The target is a bacterial SCP2 domain-containing protein.

Target sequence: MIEDLKDRVNADVNLVRRGRFLSTTFLLEIGAAAWLITIADGKIVAVTRGPFVMPSWSFALRASEEEWTKFWSAKPQPGSHDLMALIKRRTLKAEGNLQIFMANLRYFKEALVKLRATGVAA

Starting minibinder sequence: SNSIVFSMLNNDTEEEIKQKVRDAAKAGKITDAQAAELIRLFKLWLKAIDTGDYSGISDAEFKFMYRIVDRYFQ

The two are predicted to dock like this:
Amino acid sequence: MIEDLKDRVNADVNLVRRGRFLSTTFLLEIGAAAWLITIADGKIVAVTRGPFVMPSWSFALRASEEEWTKFWSAKPQPGSHDLMALIKRRTLKAEGNLQIFMANLRYFKEALVKLRATGVAA
Amino acid sequence: SNSIVFSMLNNDTEEEIKQKVRDAAKAGKITDAQAAELIRLFKLWLKAIDTGDYSGISDAEFKFMYRIVDRYFQ
Repeated sequence: MIEDLKDRVNADVNLVRRGRFLSTTFLLEIGAAAWLITIADGKIVAVTRGPFVMPSWSFALRASEEEWTKFWSAKPQPGSHDLMALIKRRTLKAEGNLQIFMANLRYFKEALVKLRATGVAA
Repeated sequence: SNSIVFSMLNNDTEEEIKQKVRDAAKAGKITDAQAAELIRLFKLWLKAIDTGDYSGISDAEFKFMYRIVDRYFQ
């Protein structure tokens, strides 16, 4: 599932263009599982599941598997539909370099919503 | 680094945000025109969080908010 992020994001040329000045690695924590996702000029170039050896990232997005499942639902309820909505409810924690996250919020939202269940079934 | 915009959106009510922006203008940290624009943009952003739709805020407007708020607010 998380491995699909690379192909789905990189296939969206408009999303890649939106992130064309974004190069970073961020941590995506899903309950006990952790993933490092590396972006170079808006393209996802690596998606790696832990455990890690001496990892480094600019910021982290951390939530339970249940909360991520709600966000990735085909038709998420209000409060689970958006990264900032989850953060305001304290069900998603964003930490680290929040300036990189906030300055590129539309990119991260659009990238992560690529994993919603409806896109593949069609 | 920290983001004051992030903190305001997550910890403050709309009225508290408006008051912080007005206080910054009163203190001479931003102009009255900048304060009015920030209040408009924070209202749009709070609505965008509720709807999940950020299309009403341009990339330049996002950059303006971070540049001004994270530079001049404490």

All structures and binding effects described here were predicted by computation, and none was measured in a laboratory.

The first candidate combined the binder changes N11E and D59T, and it ranked lower than the starting design, which remained the incumbent. N11, in helix 1, had hydrogen-bonded to target R90, while D59, in helix 4, had formed salt bridges with target R18 and R106. Neither replacement held a steady contact. Removing a carboxylate from two arginines was a plausible cost, although the two changes could not be weighed separately.

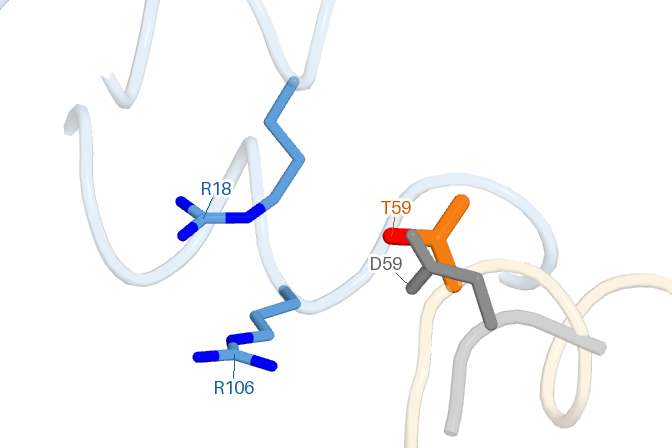
D59T beside target R18 and R106, with the old side chain in gray, the new one in orange and target residues in blue. In every panel, a dashed line is a polar contact in that particular model; the text counts only contacts that most of the models share.

S1A together with G52Q was strongly disfavored by the calculation. S1 had only grazed target L98, whereas the backbone of loop residue G52 had hydrogen-bonded to target K109. The candidate could not be placed reliably on the target. The loop may have needed the conformational freedom of glycine, but that change was not isolated.

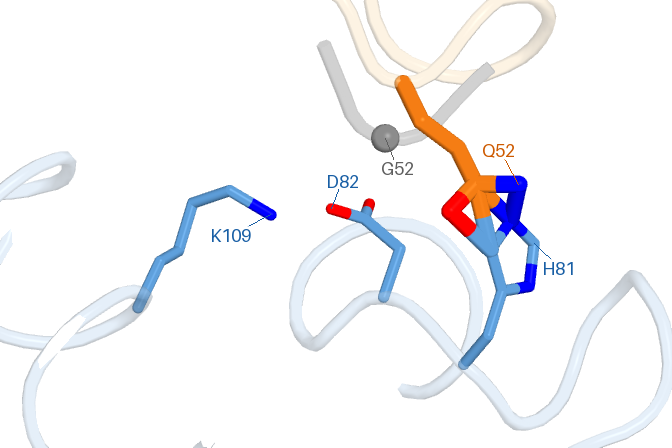
G52Q with target H81, D82 and K109.

N10V, in helix 1, ranked lower. A backbone hydrogen bond to target R90 gave way to nonpolar contacts with target M84, I87 and M102. Meanwhile, the binder's L9 moved from target M84 to M102 and lost its backbone bond to K88, suggesting that valine was accommodated at its neighbor's expense.

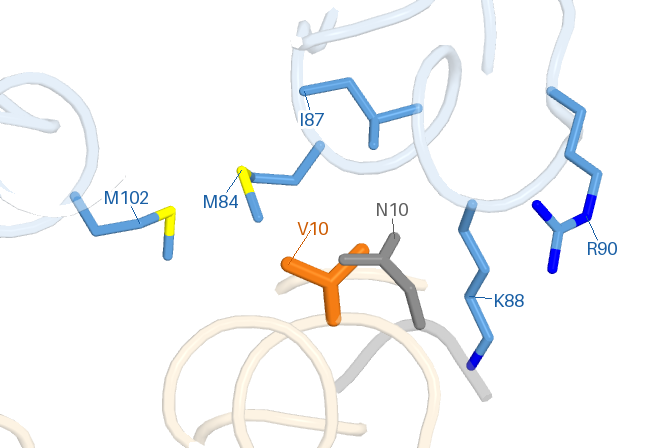
N10V among target M84, I87, K88, R90 and M102.

F6Y left the ranking essentially unchanged and was not kept. In helix 1, phenylalanine had rested on target M84, I87, A94, L98 and M102, and tyrosine retained all but M84. This hydrophobic patch apparently accepted either ring, with no net benefit from a hydroxyl.

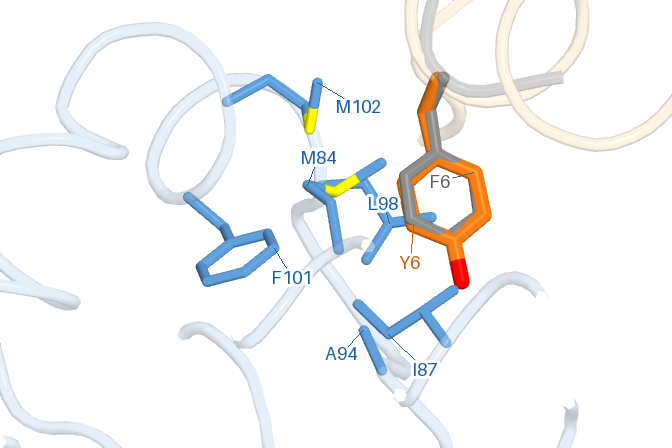
F6Y against target M84, I87, A94, L98, F101 and M102.

In helix 3, I49K was predicted to destabilize the complex severely. Isoleucine had nestled against target M84, A85 and K88, with its backbone bonded to H81. No dependable binding geometry emerged for lysine, perhaps because it brought a positive charge to a largely nonpolar site already bordered by a lysine.

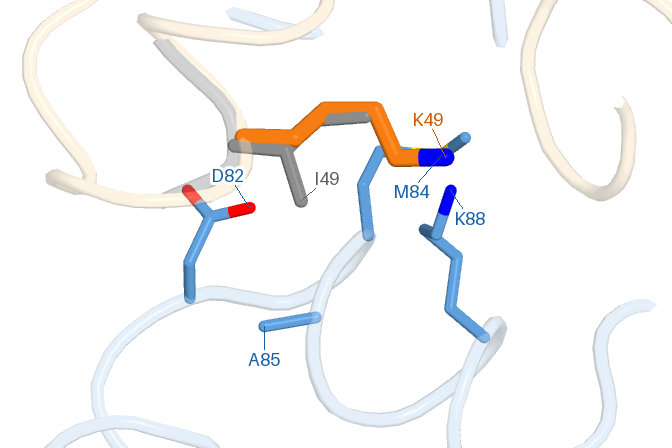
I49K, laid onto the incumbent's pose, near target D82, M84, A85 and K88.

The calculation favored N10S, and this candidate became the incumbent. Serine preserved the backbone hydrogen bond to target R90. Elsewhere, binder F62 gained contact with target M102 and A103, while binder L9 and W45 gave up some of their contacts. The smaller side chain may have let the helices settle differently, but the local interactions did not explain the gain.

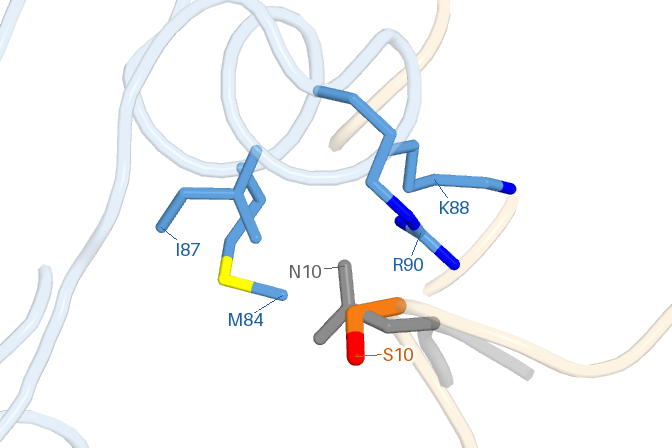
N10S with target M84, I87, K88 and R90.

F62I, in helix 4, ranked below the new incumbent. Phenylalanine had covered target M102 and A103, of which isoleucine reached only M102, and the binder's N2 and S3 lost contacts around target L98 and Q99. A short, branched side chain was probably a poor substitute for the broad ring.

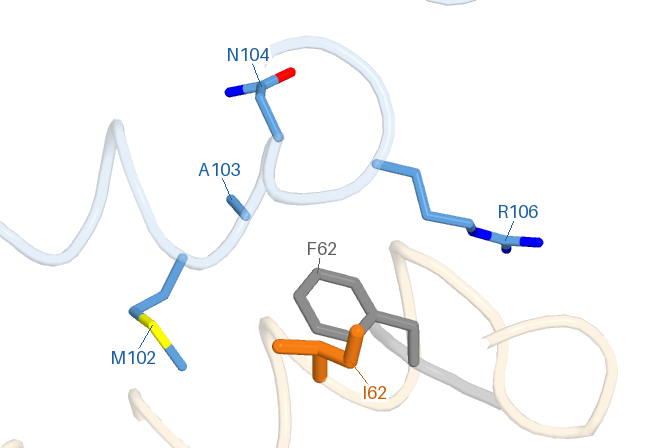
F62I beside target M102, A103, N104 and R106.

Pairing S1V with N11E was disfavored. At the binder's N terminus, valine gained a main-chain hydrogen bond with target L98 and leaned on Q99. Glutamate, however, lost the hydrogen bond that N11 had made to target R90. Opposite charges in proximity were not enough to produce a modelled salt bridge.

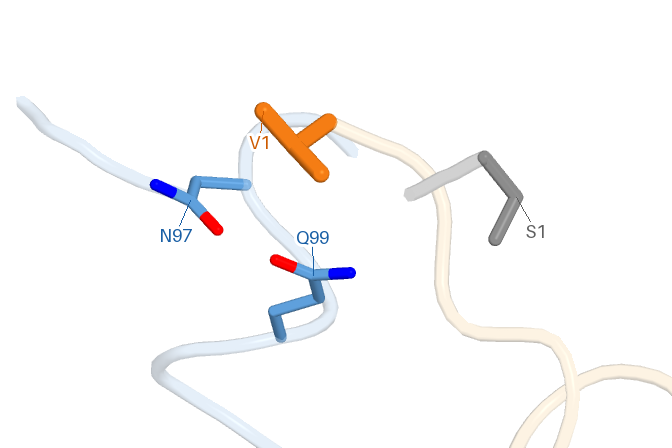
S1V near target N97 and Q99, with the old binder laid onto the new pose.

A candidate carrying L46D and I49M, both in helix 3, ranked far lower. Aspartate formed a salt bridge with target K88, which leucine had scarcely reached. Methionine still touched target M84 but lost the contacts with A85 and K88 and the backbone bond to H81. The new ion pair may have been outweighed by a poorer fit at position 49, though either change could have contributed.

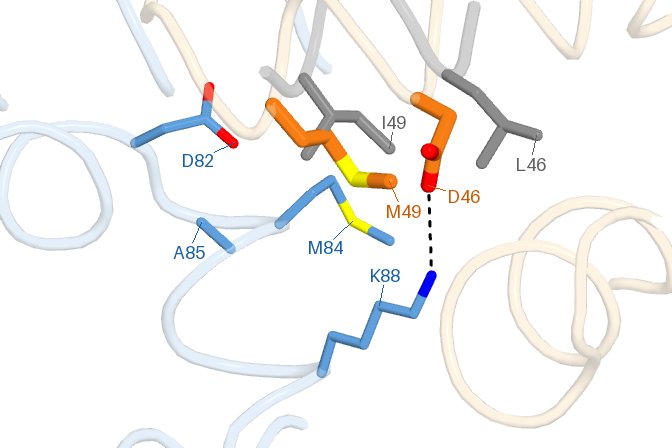
L46D and I49M with target D82, M84, A85 and K88.

S7D and K43P together were predicted to stabilize the complex, and both joined N10S in the incumbent. Serine had lacked a steady partner, whereas aspartate reached from helix 1 to form a salt bridge with target R90. Binder S10 also came to rest on R90 and hydrogen-bonded to the backbone of target K88. Position 43, in helix 3, made no lasting target contact before or after. The salt bridge offered the simplest explanation, but proline can reshape a helix, and its share remained unknown.

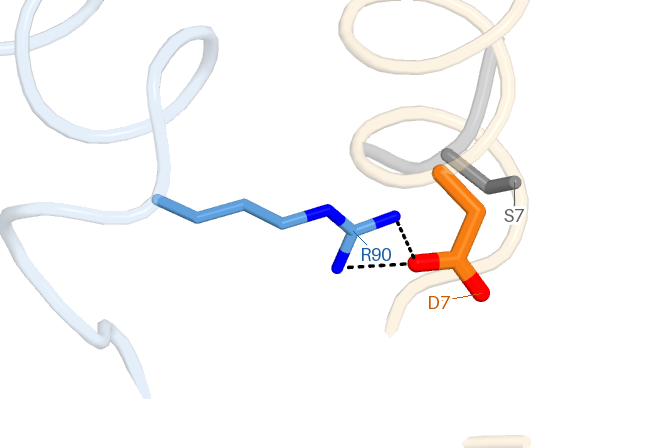
S7D and target R90, with the old binder laid onto the new pose.

D7E with I49V ranked lower. Glutamate kept the charge but lost the salt bridge to target R90, suggesting that side-chain length mattered. Valine held on to target M84 and A85 but gave up the K88 contact and the backbone bond to H81. Either change could have accounted for the decline.

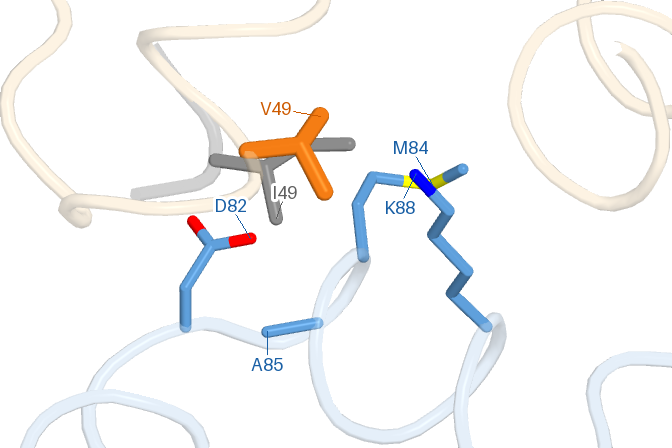
I49V beside target D82, M84, A85 and K88.

The calculation was indifferent to R67K, in helix 4, and the incumbent stood. Both basic side chains merely brushed target Q99, consistent with a position at the margin of the interface.

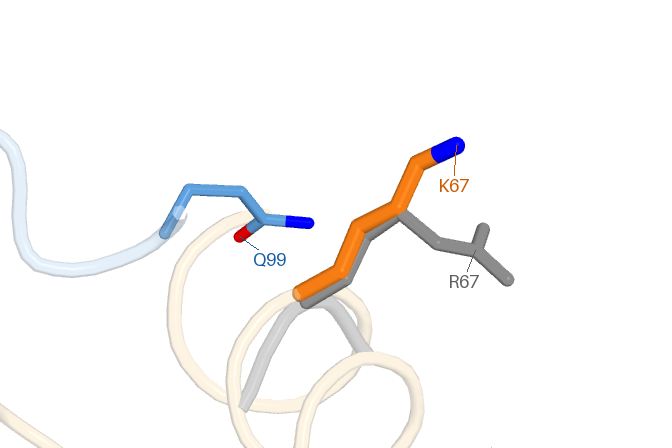
R67K near target Q99.

I49G was heavily disfavored. Without a side chain, the position lost its packing on target M84 and kept only faint contact with A85 and K88. Its backbone bond to target H81 also disappeared, and binder Y54 came away from target L105 and R106. Glycine probably left nonpolar surface uncovered and may also have loosened helix 3.

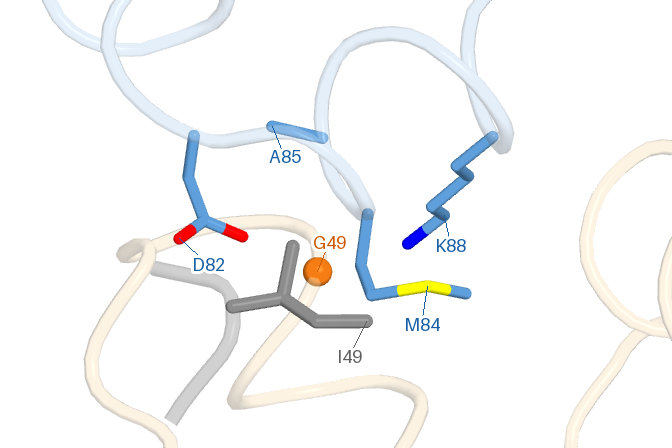
I49G with target D82, M84, A85 and K88.

Combining I57Q with F62L was predicted to destabilize the complex. In the loop before helix 4, position 57 went from a marginal contact with target R106 to a backbone hydrogen bond. F62 lay against target M102 and L105 in this incumbent, and leucine kept only L105. The parallel with F62I pointed to the missing ring, without excluding a cost from glutamine.

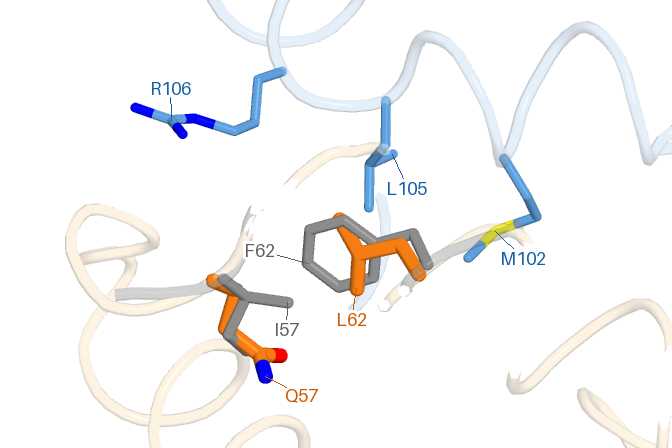
I57Q and F62L beside target M102, L105 and R106.

L9E, in helix 1, ranked far below the incumbent. Leucine had made only light contact with target M84 and K88, yet the glutamate candidate yielded no trustworthy bound structure. Such slight contacts did not account for the size of the effect. A charge may have been unwelcome near the hydrophobic patch, or leucine may have supported the binder's own fold.

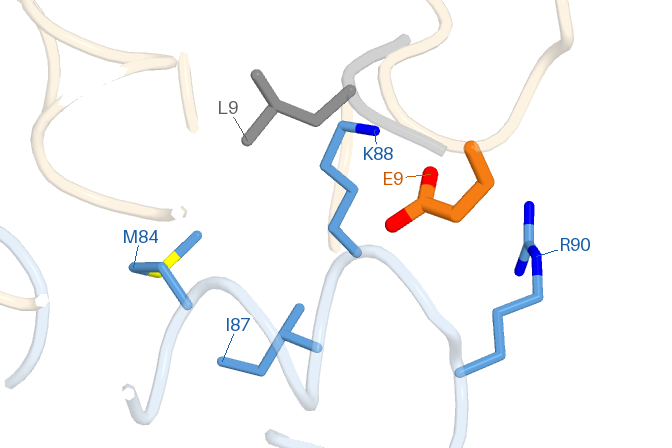
L9E, laid onto the incumbent's pose, near target M84, I87, K88 and R90.

On its own, I49V was predicted to destabilize the complex markedly. Valine again touched target M84 and A85 while losing K88 and the backbone bond to H81. Since it is only one carbon smaller than isoleucine, the site appeared to demand a precise shape as well as hydrophobicity. The contacts did not reveal why the penalty had been milder alongside D7E.

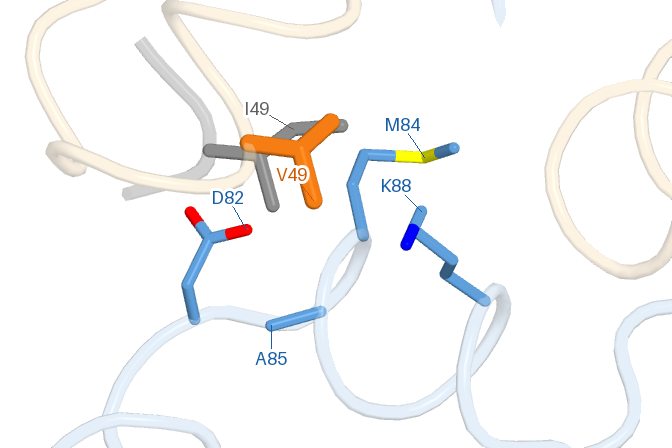
I49V among target D82, M84, A85 and K88.

S10V ranked higher and was carried into the incumbent. Serine's hydrogen bond to the backbone of target K88 and its contact with R90 were exchanged for nonpolar packing on I87. Binder S1 and N2 engaged target L98 and N97, respectively, although D7 lost its salt bridge. Valine had been disfavored here in the starting design, so its benefit seemed to depend on S7D, K43P or both.

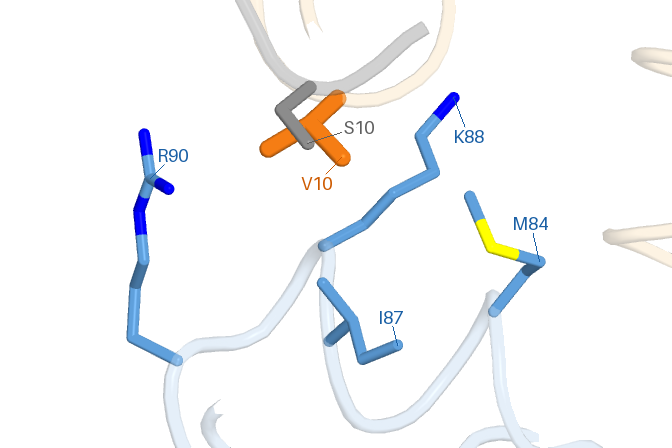
S10V near target M84, I87, K88 and R90, with the old binder laid onto the new pose.

N11H ranked about level with the incumbent and was not adopted. Histidine hydrogen-bonded to target R90 as asparagine had, suggesting that either polar side chain could serve.

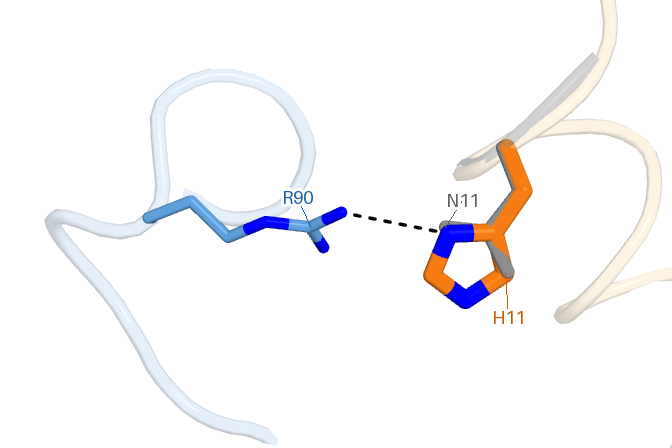
N11H beside target R90.

The best design overall carried S7D, K43P and valine in place of N10, and it ranked far higher than the start, with a confidently predicted interface.

Final sequence: SNSIVFDMLVNDTEEEIKQKVRDAAKAGKITDAQAAELIRLFPLWLKAIDTGDYSGISDAEFKFMYRIVDRYFQ

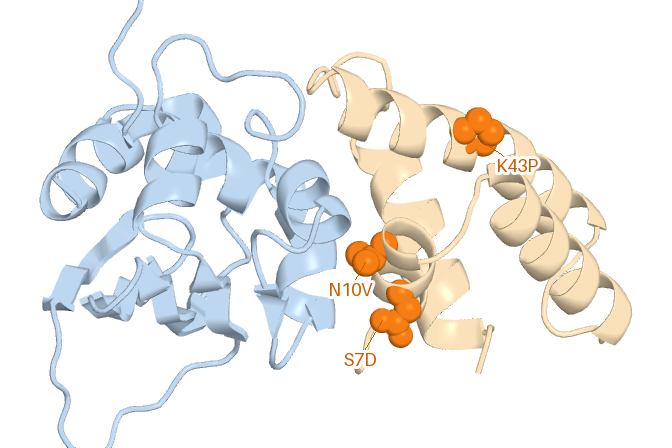
The whole final complex, with the target in pale blue, the binder in pale orange and the side chains that differ from the start as orange spheres.

Against this target, the predictions favored a closely fitted hydrophobic center with polar contacts around it. The clearest preference was for isoleucine at binder position 49, against target M84, A85 and K88. They also favored phenylalanine at 62, beside the target helix bearing M102 and R106, and leucine over glutamate at 9. Either phenylalanine or tyrosine served at 6, over target I87, A94, L98 and M102. Valine was preferred at 10, but only in the background containing D7 and P43.

Around that center, the favored design kept a hydrogen-bonding partner for target R90 at position 11, where asparagine and histidine were comparable, along with aspartate at 59 facing target R18 and R106, and glycine at 52. Support for those last two came only from paired changes, and binder W45, Y54 and Y66 made contacts but were never varied. The predictions argued against shrinking position 49, placing a charge at 9 or 49, trading the ring at 62 for an aliphatic chain, or counting on a new polar bond to repay lost packing.